The target is a HipA-like kinase domain-containing protein from Corynebacterium: MSAENIVSLEAHRRQRERIELAIIGEVAWGTGTKPFLGRASDGKMYWCKRLESDHGREAVVNEVAASIIGDRLGARVRPWNIIYVPEGLRNSMVGAGLQRYRLSGTPLFGSETLHSGTLQQDFEVIPHVTDDSNPNQIPKLIAMWVLCNAQEDLQILVDSADDYALWSIDHGLWFDSAPYPWGFSPIDSPTGVPRIPMLREKIPTRSWNKAIDALDRLDKSLCDVLWDALPPEWGISESEANALINYALSRKDTTGDILKRYRDKQGI

The starting nanobody, numbered sequentially along its chain: EVKLVESGGGLVQPGGSLRLSCAASGSSVHFLVMGWYRQTPGKQRDLVADIFSHGDAYYGDSVKGRFTISRDNTKNTVYLQMNSLKPEDTAVYYCYGIDSYARSYWGQGTQVTVSS

The predicted pose of the binder on its target:
């Protein structure tokens, strides 16, 4: 393919790939980020999170970073997009009563809804370990939790319509962000390693090895992936974006040791 | 405990009309969105239409202009008026909702058959 064809394809992709908010729904109750349901120009429904939430800018940046890391690991993270707010919807009132706010027009983080999913949060025991695809996913989820220092409010969706497949969601407080600024706790500090929910069932050794191999392949190319994914309107510097990825990468050895300990004790 | 119950399905000739209803039973919940999916055998569920509690609606491309969704928030009920029905509209129609705590609900489905 010639250089002219490559440039033309890239220009076409950029022009047509932007996803815009089309319909504003209501705000979910009982959450600090006050996400709202929105319909986007791709016809999909998203839980939309804004930059200006009570959890600070860190929350949406954490969502993008955790999703990119999870995708590279092959972990099941809900599909996500940056959702742009068209001029006609800027300053729209979202929500009702004491939960309402105006959209500033900055791009949103959108997490695709899972209509057949059941929320599990603050679980002490990892659910559905042996169902269908979950043995291959759980080691990757554990890797995500440790890499991203997921200290609080672990949330997953359990998809009963897809053999109880587990999906990771709601990463806004990860990276030692409770809620802001990023703490970046060192591994050897009291908040350096997150509490991992109990694994009561054994997982094949091959599944642990797949997660360890995926972990080992993570590298600094994630810095460029994150930087390119963050909308400029969020005002995050390249050094701030790199700091998130470098924090996760600095945790690879500890994460690997944790996965190997599970493999040795929980493998079959 | 909370159930979505569909009604109004049936057999109709091409060009005909049907009105589906779906009401929430059991404990009262606040639905941020209610709507309809449909499914033919061997295929994934397709979005037909949904409607937010403040009245903004969305329609799938194949039904836009022929179907009208509405809801009655005081009854926790959503309606689908289906006009100009085509054989391609034959499916099981499922009611769904998402409540204010992000919980998802599905009905048991009602058959719609459009056939000569």
């Amino acid at each position: 393919m010639s250089a002219e064809n490559i440039v033309s394809l890239e220009a076409h992709r950029r022009q047509r790939e932007r996803i815009e908010l089309a319909i504003i729904g209501e705000v979910a109750w009982g959450t600090g980020t006050k996400p709202f349901l929105g319909r986007a120009s791709d016809g999909k429904m998203y839980w939309c999170k804004r930059l200006e939430s009570d959890h600070g800018r860190e929350a949406v940046v954490n969502e993008v970073a955790a999703s990119i890391i999870g995708d590279r690991l092959g972990a099941r993270v809900r599909p996500w997009n940056i959702i742009y707010v068209p001029e006609g919807l800027r300053n729209s009132m979202v929500g009702a009563g004491l939960q309402r706010y105006r959209l500033s027009g900055t791009p949103l983080f959108g997490s695709e809804t899972l209509h057949s999913g059941t929320l599990q949060q603050d679980f002490e025991v990892i659910p559905h370990v042996t169902d269908d695809s979950n043995p291959n996913q759980i080691p990757k989820l554990i890797a995500m939790w440790v890499l991203c220092n997921a200290q609080e409010d672990l949330q997953i969706l359990v998809d009963s319509a897809d053999d109880y497949a587990l999906w990771s969601i709601d990463h806004g407080l990860w990276f030692d962000s409770a809620p802001y600024p990023w703490g970046f706790s060192p591994i050897d500090s009291p908040t350096g390693v997150p509490r991992i929910p109990m694994l009561r069932e054994k997982i094949p050794t091959r599944s642990w090895n797949k997660a360890i191999d995926a972990l080992d392949r993570l590298d600094k190319s994630l810095c460029d992936v994150l930087w390119d994914a963050l909308p400029p309107e969020w005002g995050i510097s390249e050094s701030e974006a790199n700091a998130l990825i470098n924090y996760a990468l600095s945790r690879k050895d500890t994460t690997g040791d944790i996965l190997k300990r599970y493999r040795d004790k929980q493998g079959i | 405990e909370v159930k979505l119950v569909e009604s109004g399905g049936g057999l109709v000739q091409p060009g005909g009309s049907l009105r589906l209803s779906c009401a929430a039973s059991g404990s009262s919940v606040h639905f941020l969105v209610m709507g309809w999916y449909r499914q033919t055998p061997g295929k994934q569920r397709d979005l037909v239409a949904d409607i937010f509690s403040h009245g903004d609606a969305y329609y799938g491309d194949s039904v836009k202009g022929r179907f009208t969704i509405s809801r009655d928030n005081t009854k926790n009920t959503v309606y689908l008026q289906m006009n100009s029905l085509k054989p391609e509209d034959t499916a099981v129609y499922y009611c769904y909702g998402i409540d204010s705590y992000a919980r998802s609900y599905w009905g048991q489905g009602t058959q719609v058959t459009v056939s000569s």

All structures and binding outcomes here are computer predictions, not measurements.

The first variant, S100P/A102R in CDR3, was predicted to bind more potently than the starting nanobody. Proline kept the backbone hydrogen bond and packing with the target's W29, and may have stiffened the loop. Alanine had touched only the target's W47, whereas arginine also reached A28, hydrogen-bonded to Q155 and formed a salt bridge with D170. Both mutations were carried forward as the template, the design to beat.

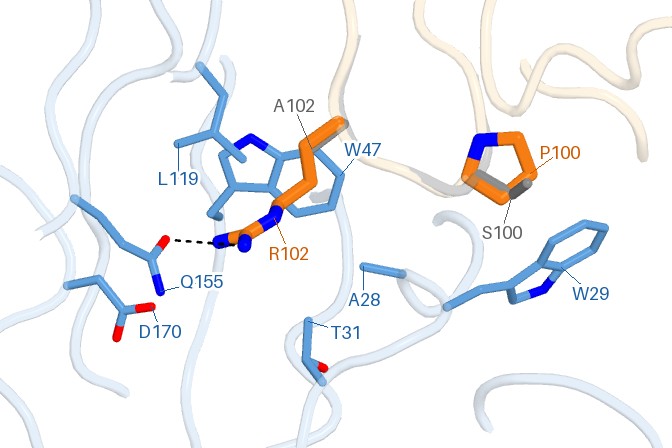
S100P/A102R near the target's W29, W47, Q155 and D170, with old side chains gray, new ones orange and target residues blue. Here and below, any dashes link polar atoms that lie close in one sampled model; only those that persist from model to model count as bonds in the text.

With R102V, predicted binding went down. Valine still packed against the target's W47 but gave up A28, Q155 and D170, suggesting that arginine's reach and charge mattered here.

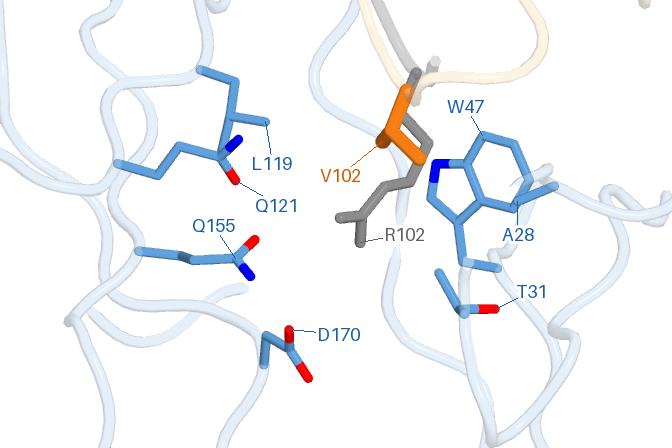
R102V with the target's A28, W47, Q155 and D170.

Once Y96F was introduced in CDR3, the modelled binder held the target more loosely. Either ring rested against the target's H115, but the binder's framework residue Y37 lost its hydrogen bond to that histidine, and its I98 left the target's W47. Removing the hydroxyl may have unsettled the neighbors.

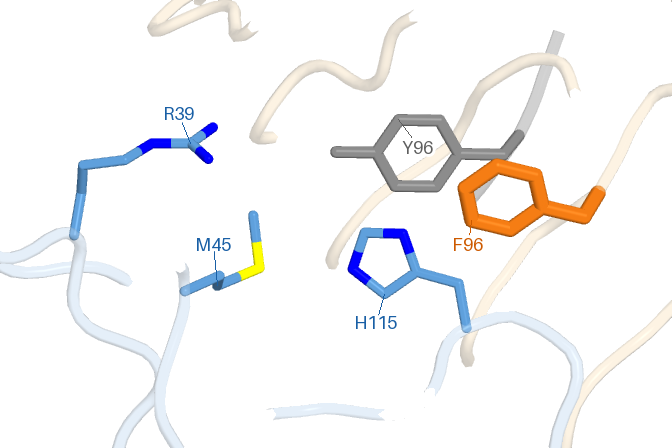
Y96F with the target's R39, M45 and H115.

Against the template, L32N/H54Q likely lost on binding. In CDR1, leucine had touched the target's E26 and W47, and the more polar asparagine kept only E26. In CDR2, glutamine preserved histidine's hydrogen bond to the target's I24 backbone but not its packing on G25. Either loss could have contributed.

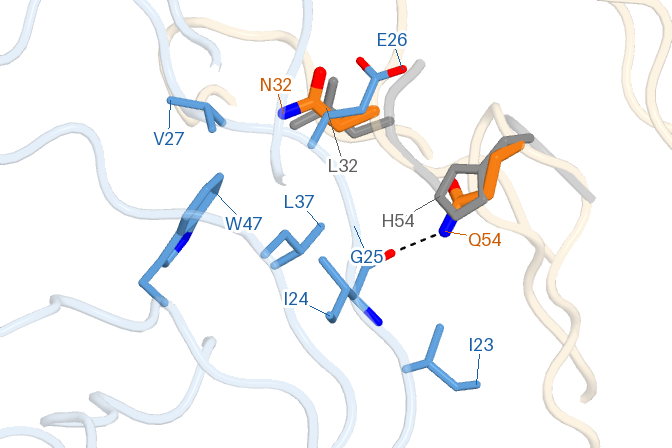
L32N/H54Q with the target's I24, G25, E26 and W47.

S104R, in CDR3, made the binder far less potent in the prediction. Serine had hydrogen-bonded to the backbone of the target's H115. Arginine bonded to neighboring L114 instead and packed against both, while the binder's Y37 lost its bond to H115. The long, charged side chain may have been hard to accommodate beside this target loop.

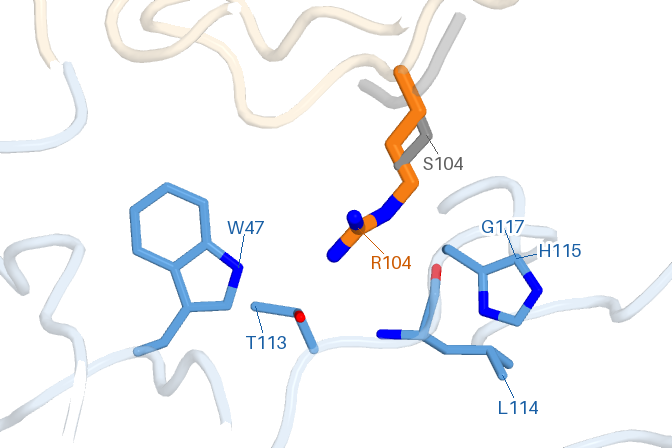
S104R with the target's T113, L114 and H115.

With S104T, computed binding stayed about level, and the template kept serine. Threonine lay against the target's H115 without the backbone hydrogen bond, so that bond appeared dispensable, at least with another small residue in place.

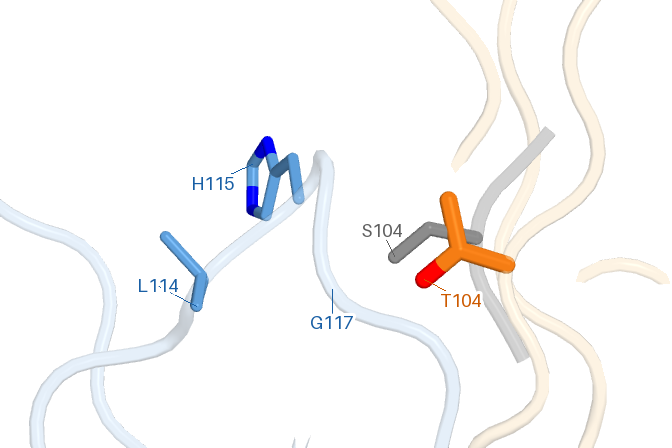
S104T with the target's L114, H115 and G117.

The L32F/Y58D/Y101R variant was expected to bind much more weakly. It replaced binder residues that had packed against the target's E26 and W47 (L32), I23 and R39 (Y58, in CDR2), and W29 (Y101, in CDR3). Trading aromatic rings for charges could have been costly, but no reliable bound arrangement emerged to show what happened.

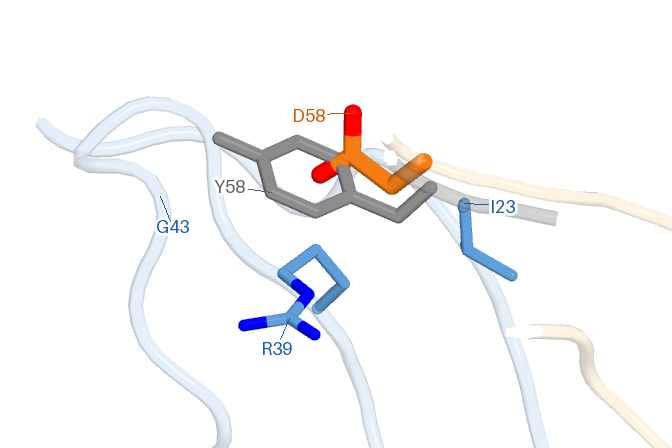
Y58D with the target's I23, R39 and G43.

H30D/L32M/Y96R likely lost to the template by a wide margin. In CDR1, H30 had hydrogen-bonded to the target's E26 and touched W29; aspartate made no lasting contact, perhaps repelled by the glutamate. Methionine only grazed E26 and lost W47. Arginine added hydrogen bonds to the target's L114 and H115 backbone, which did not rescue the combination.

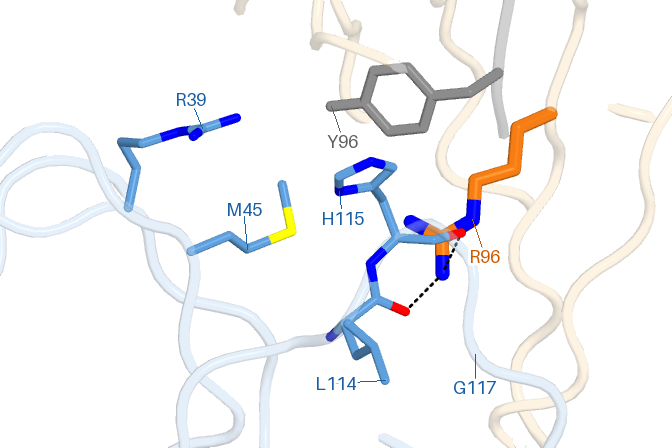
Y96R with the target's L114, H115 and G117.

D50W/Y96N/P100M sharply reduced predicted potency. It removed the salt bridge from CDR2's D50 to the target's R39, the ring beside H115 and the proline against W29. The complex was too uncertain to read new contacts from, so the blame could not be divided.

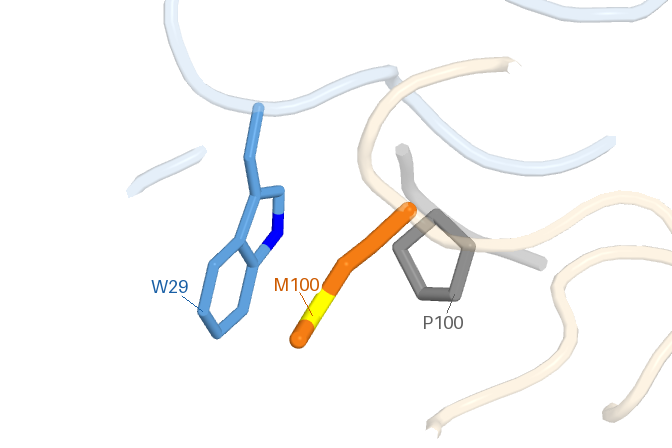
P100M with the target's W29.

With S53G/Y96H/R102L, expected binding fell steeply. Glycine lacked the hydroxyl through which CDR2's S53 bonded to the target's E26, leucine could not replace arginine's salt bridge to D170, and histidine altered the ring beside H115. Again, the modelling settled on no dependable placement for the binder.

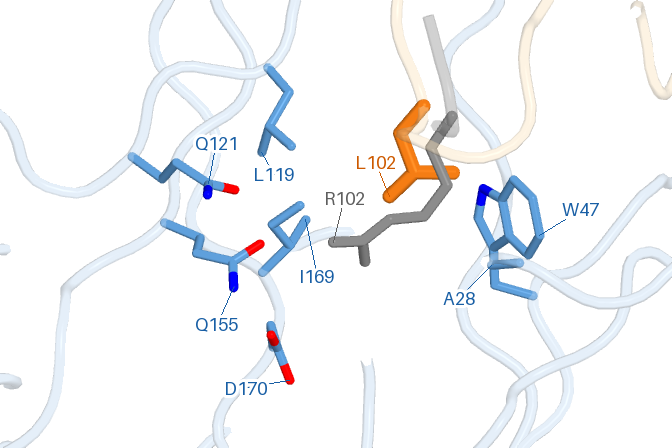
R102L with the target's W47, Q155 and D170.

Once R102H was made, the binder gripped more loosely in the model. Histidine packed against the target's W47 and L119 but missed A28, Q155 and D170. Shorter and mostly uncharged, it seemed to share valine's limitation, and the template kept arginine.

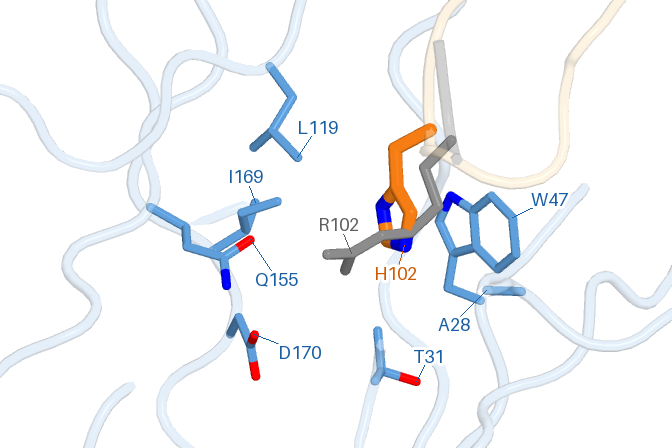
R102H with the target's W47, L119, Q155 and D170.

Against the template, L32F/S104A likely came off worse. Phenylalanine retained the target's E26 and W47 and added V27 and A28, while alanine touched H115 without serine's hydrogen bond. Since threonine had shed that bond at no clear cost, the contacts offered no simple explanation.

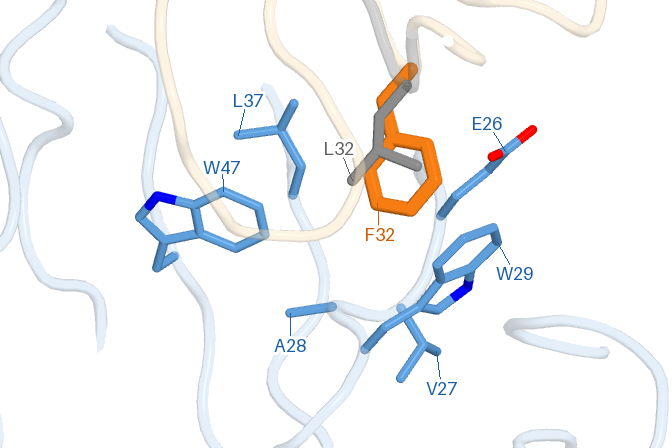
L32F with the target's E26, V27, A28 and W47.

H54N/D56E, in CDR2, left predicted potency roughly unchanged and was not kept. Asparagine held the hydrogen bond to the target's I24 backbone but lost G25, and glutamate touched I23 as aspartate had. The binder's Y37 lost its bond to H115 here too, so that loss did not always signal weaker predicted binding.

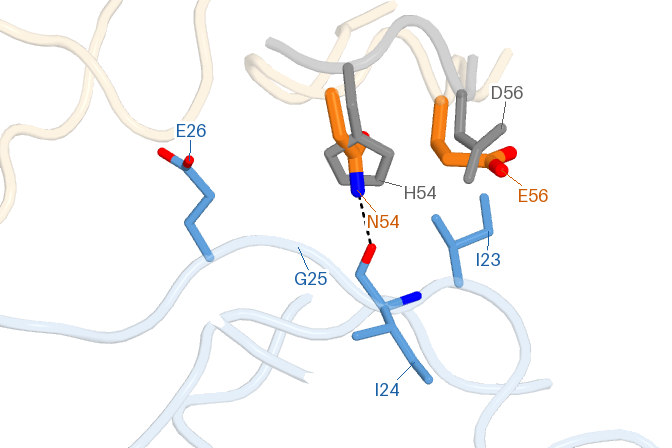
H54N/D56E with the target's I23, I24 and G25.

With L32D, modelled binding dropped. Aspartate gave up leucine's contact with the target's W47 and put a negative charge close to E26. Repulsion and lost hydrophobic packing were both plausible causes.

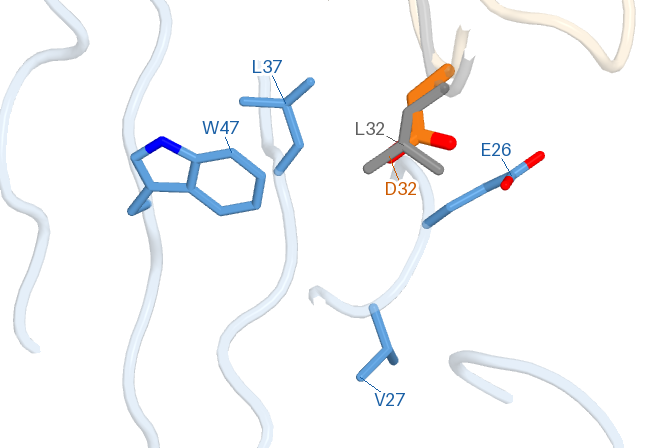
L32D with the target's E26, L37 and W47.

The Y58E/Y101L variant was predicted to bind far more loosely. Glutamate stayed against the target's R39, without a salt bridge, and lost I23. Leucine still touched the target's W29, and the binder's H54 lost its bond to I24. The broad tyrosine rings may have fitted better, though neither was replaced alone.

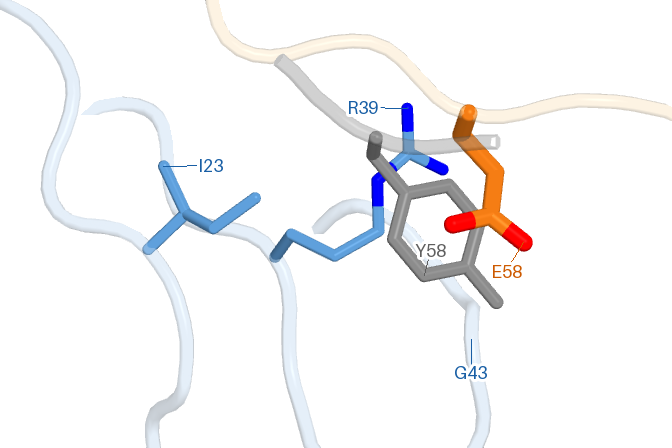
Y58E with the target's I23, R39 and G43.

S28T/H54N/D56K likely beat the template on binding, and took its place. Position 28, in CDR1, had no stable target contact before or after. Asparagine kept the bond to the target's I24 and traded G25 for packing and a backbone hydrogen bond with E26, while the binder's H30 lost its own bond to E26. Lysine touched I23, as aspartate had. Because H54N had tied when paired with D56E, the positive charge at 56 may have helped, but an effect of S28T could not be excluded.

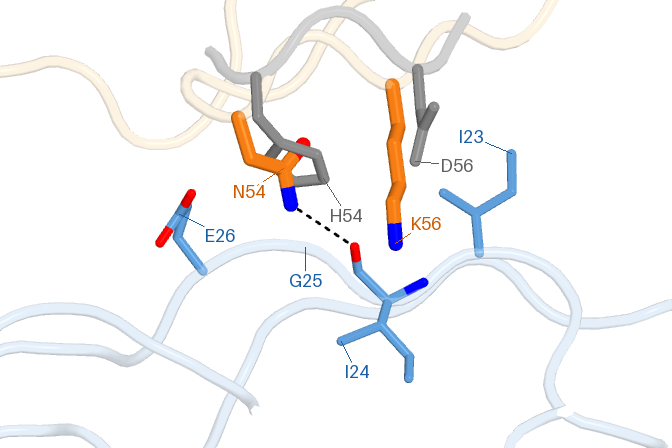
H54N/D56K with the target's I23, I24, G25 and E26.

Y96T raised predicted potency relative to this new template and was kept. By now the tyrosine only brushed the target's R39 and M45. Threonine packed against H115, and the binder's I98 gained the target's T113, although hydrogen bonds from the binder's N54 to E26 and from its S104 and W106 to H115 disappeared. A smaller residue may have let the surfaces settle differently. Phenylalanine had kept the bulk, though it was tried in an earlier template.

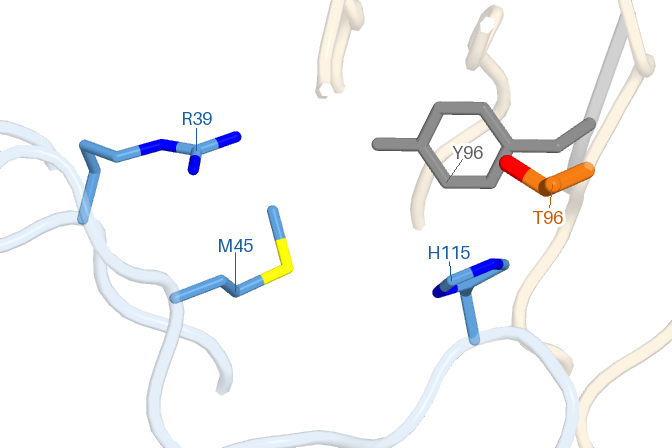
Y96T with the target's R39, M45 and H115.

The best design combined S28T/H54N/D56K/Y96T/S100P/A102R, had a confidently modelled interface and was predicted to bind far better than the start: EVKLVESGGGLVQPGGSLRLSCAASGSTVHFLVMGWYRQTPGKQRDLVADIFSNGKAYYGDSVKGRFTISRDNTKNTVYLQMNSLKPEDTAVYYCTGIDPYRRSYWGQGTQVTVSS

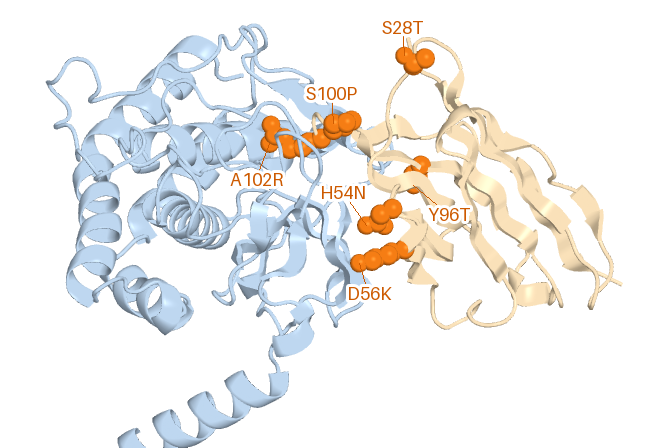
The final complex, with the target pale blue, the binder pale orange and side chains that differ from the start as orange spheres.

So what did this target want? Most clearly, the predictions favored arginine at binder position 102, long enough to lie against the target's W47 and reach Q155 and D170. They also favored hydrophobic cover for the target's L37, M45 and W47, supplied by the binder's L32, V33, F52 and I98. Near the target's L114 and H115, small hydroxyl-bearing residues did well: threonine at 96 and serine or threonine at 104, alongside the framework's Y37, R45 and W106.

Other preferences were less certain, because those positions changed only in combinations. The best model placed P100 and Y101 against the target's W29, D50 and Y58 against R39, S53 and N54 in hydrogen bonds with E26 and I24, and K56 against I23.

The predictions argued against valine or histidine at 102, arginine at 104, phenylalanine at 96 and a negative charge at 32 beside the target's E26, and urged caution about replacing the tyrosines at 58 and 101 together. They favored contacts of the right size and chemistry over simply having more of them.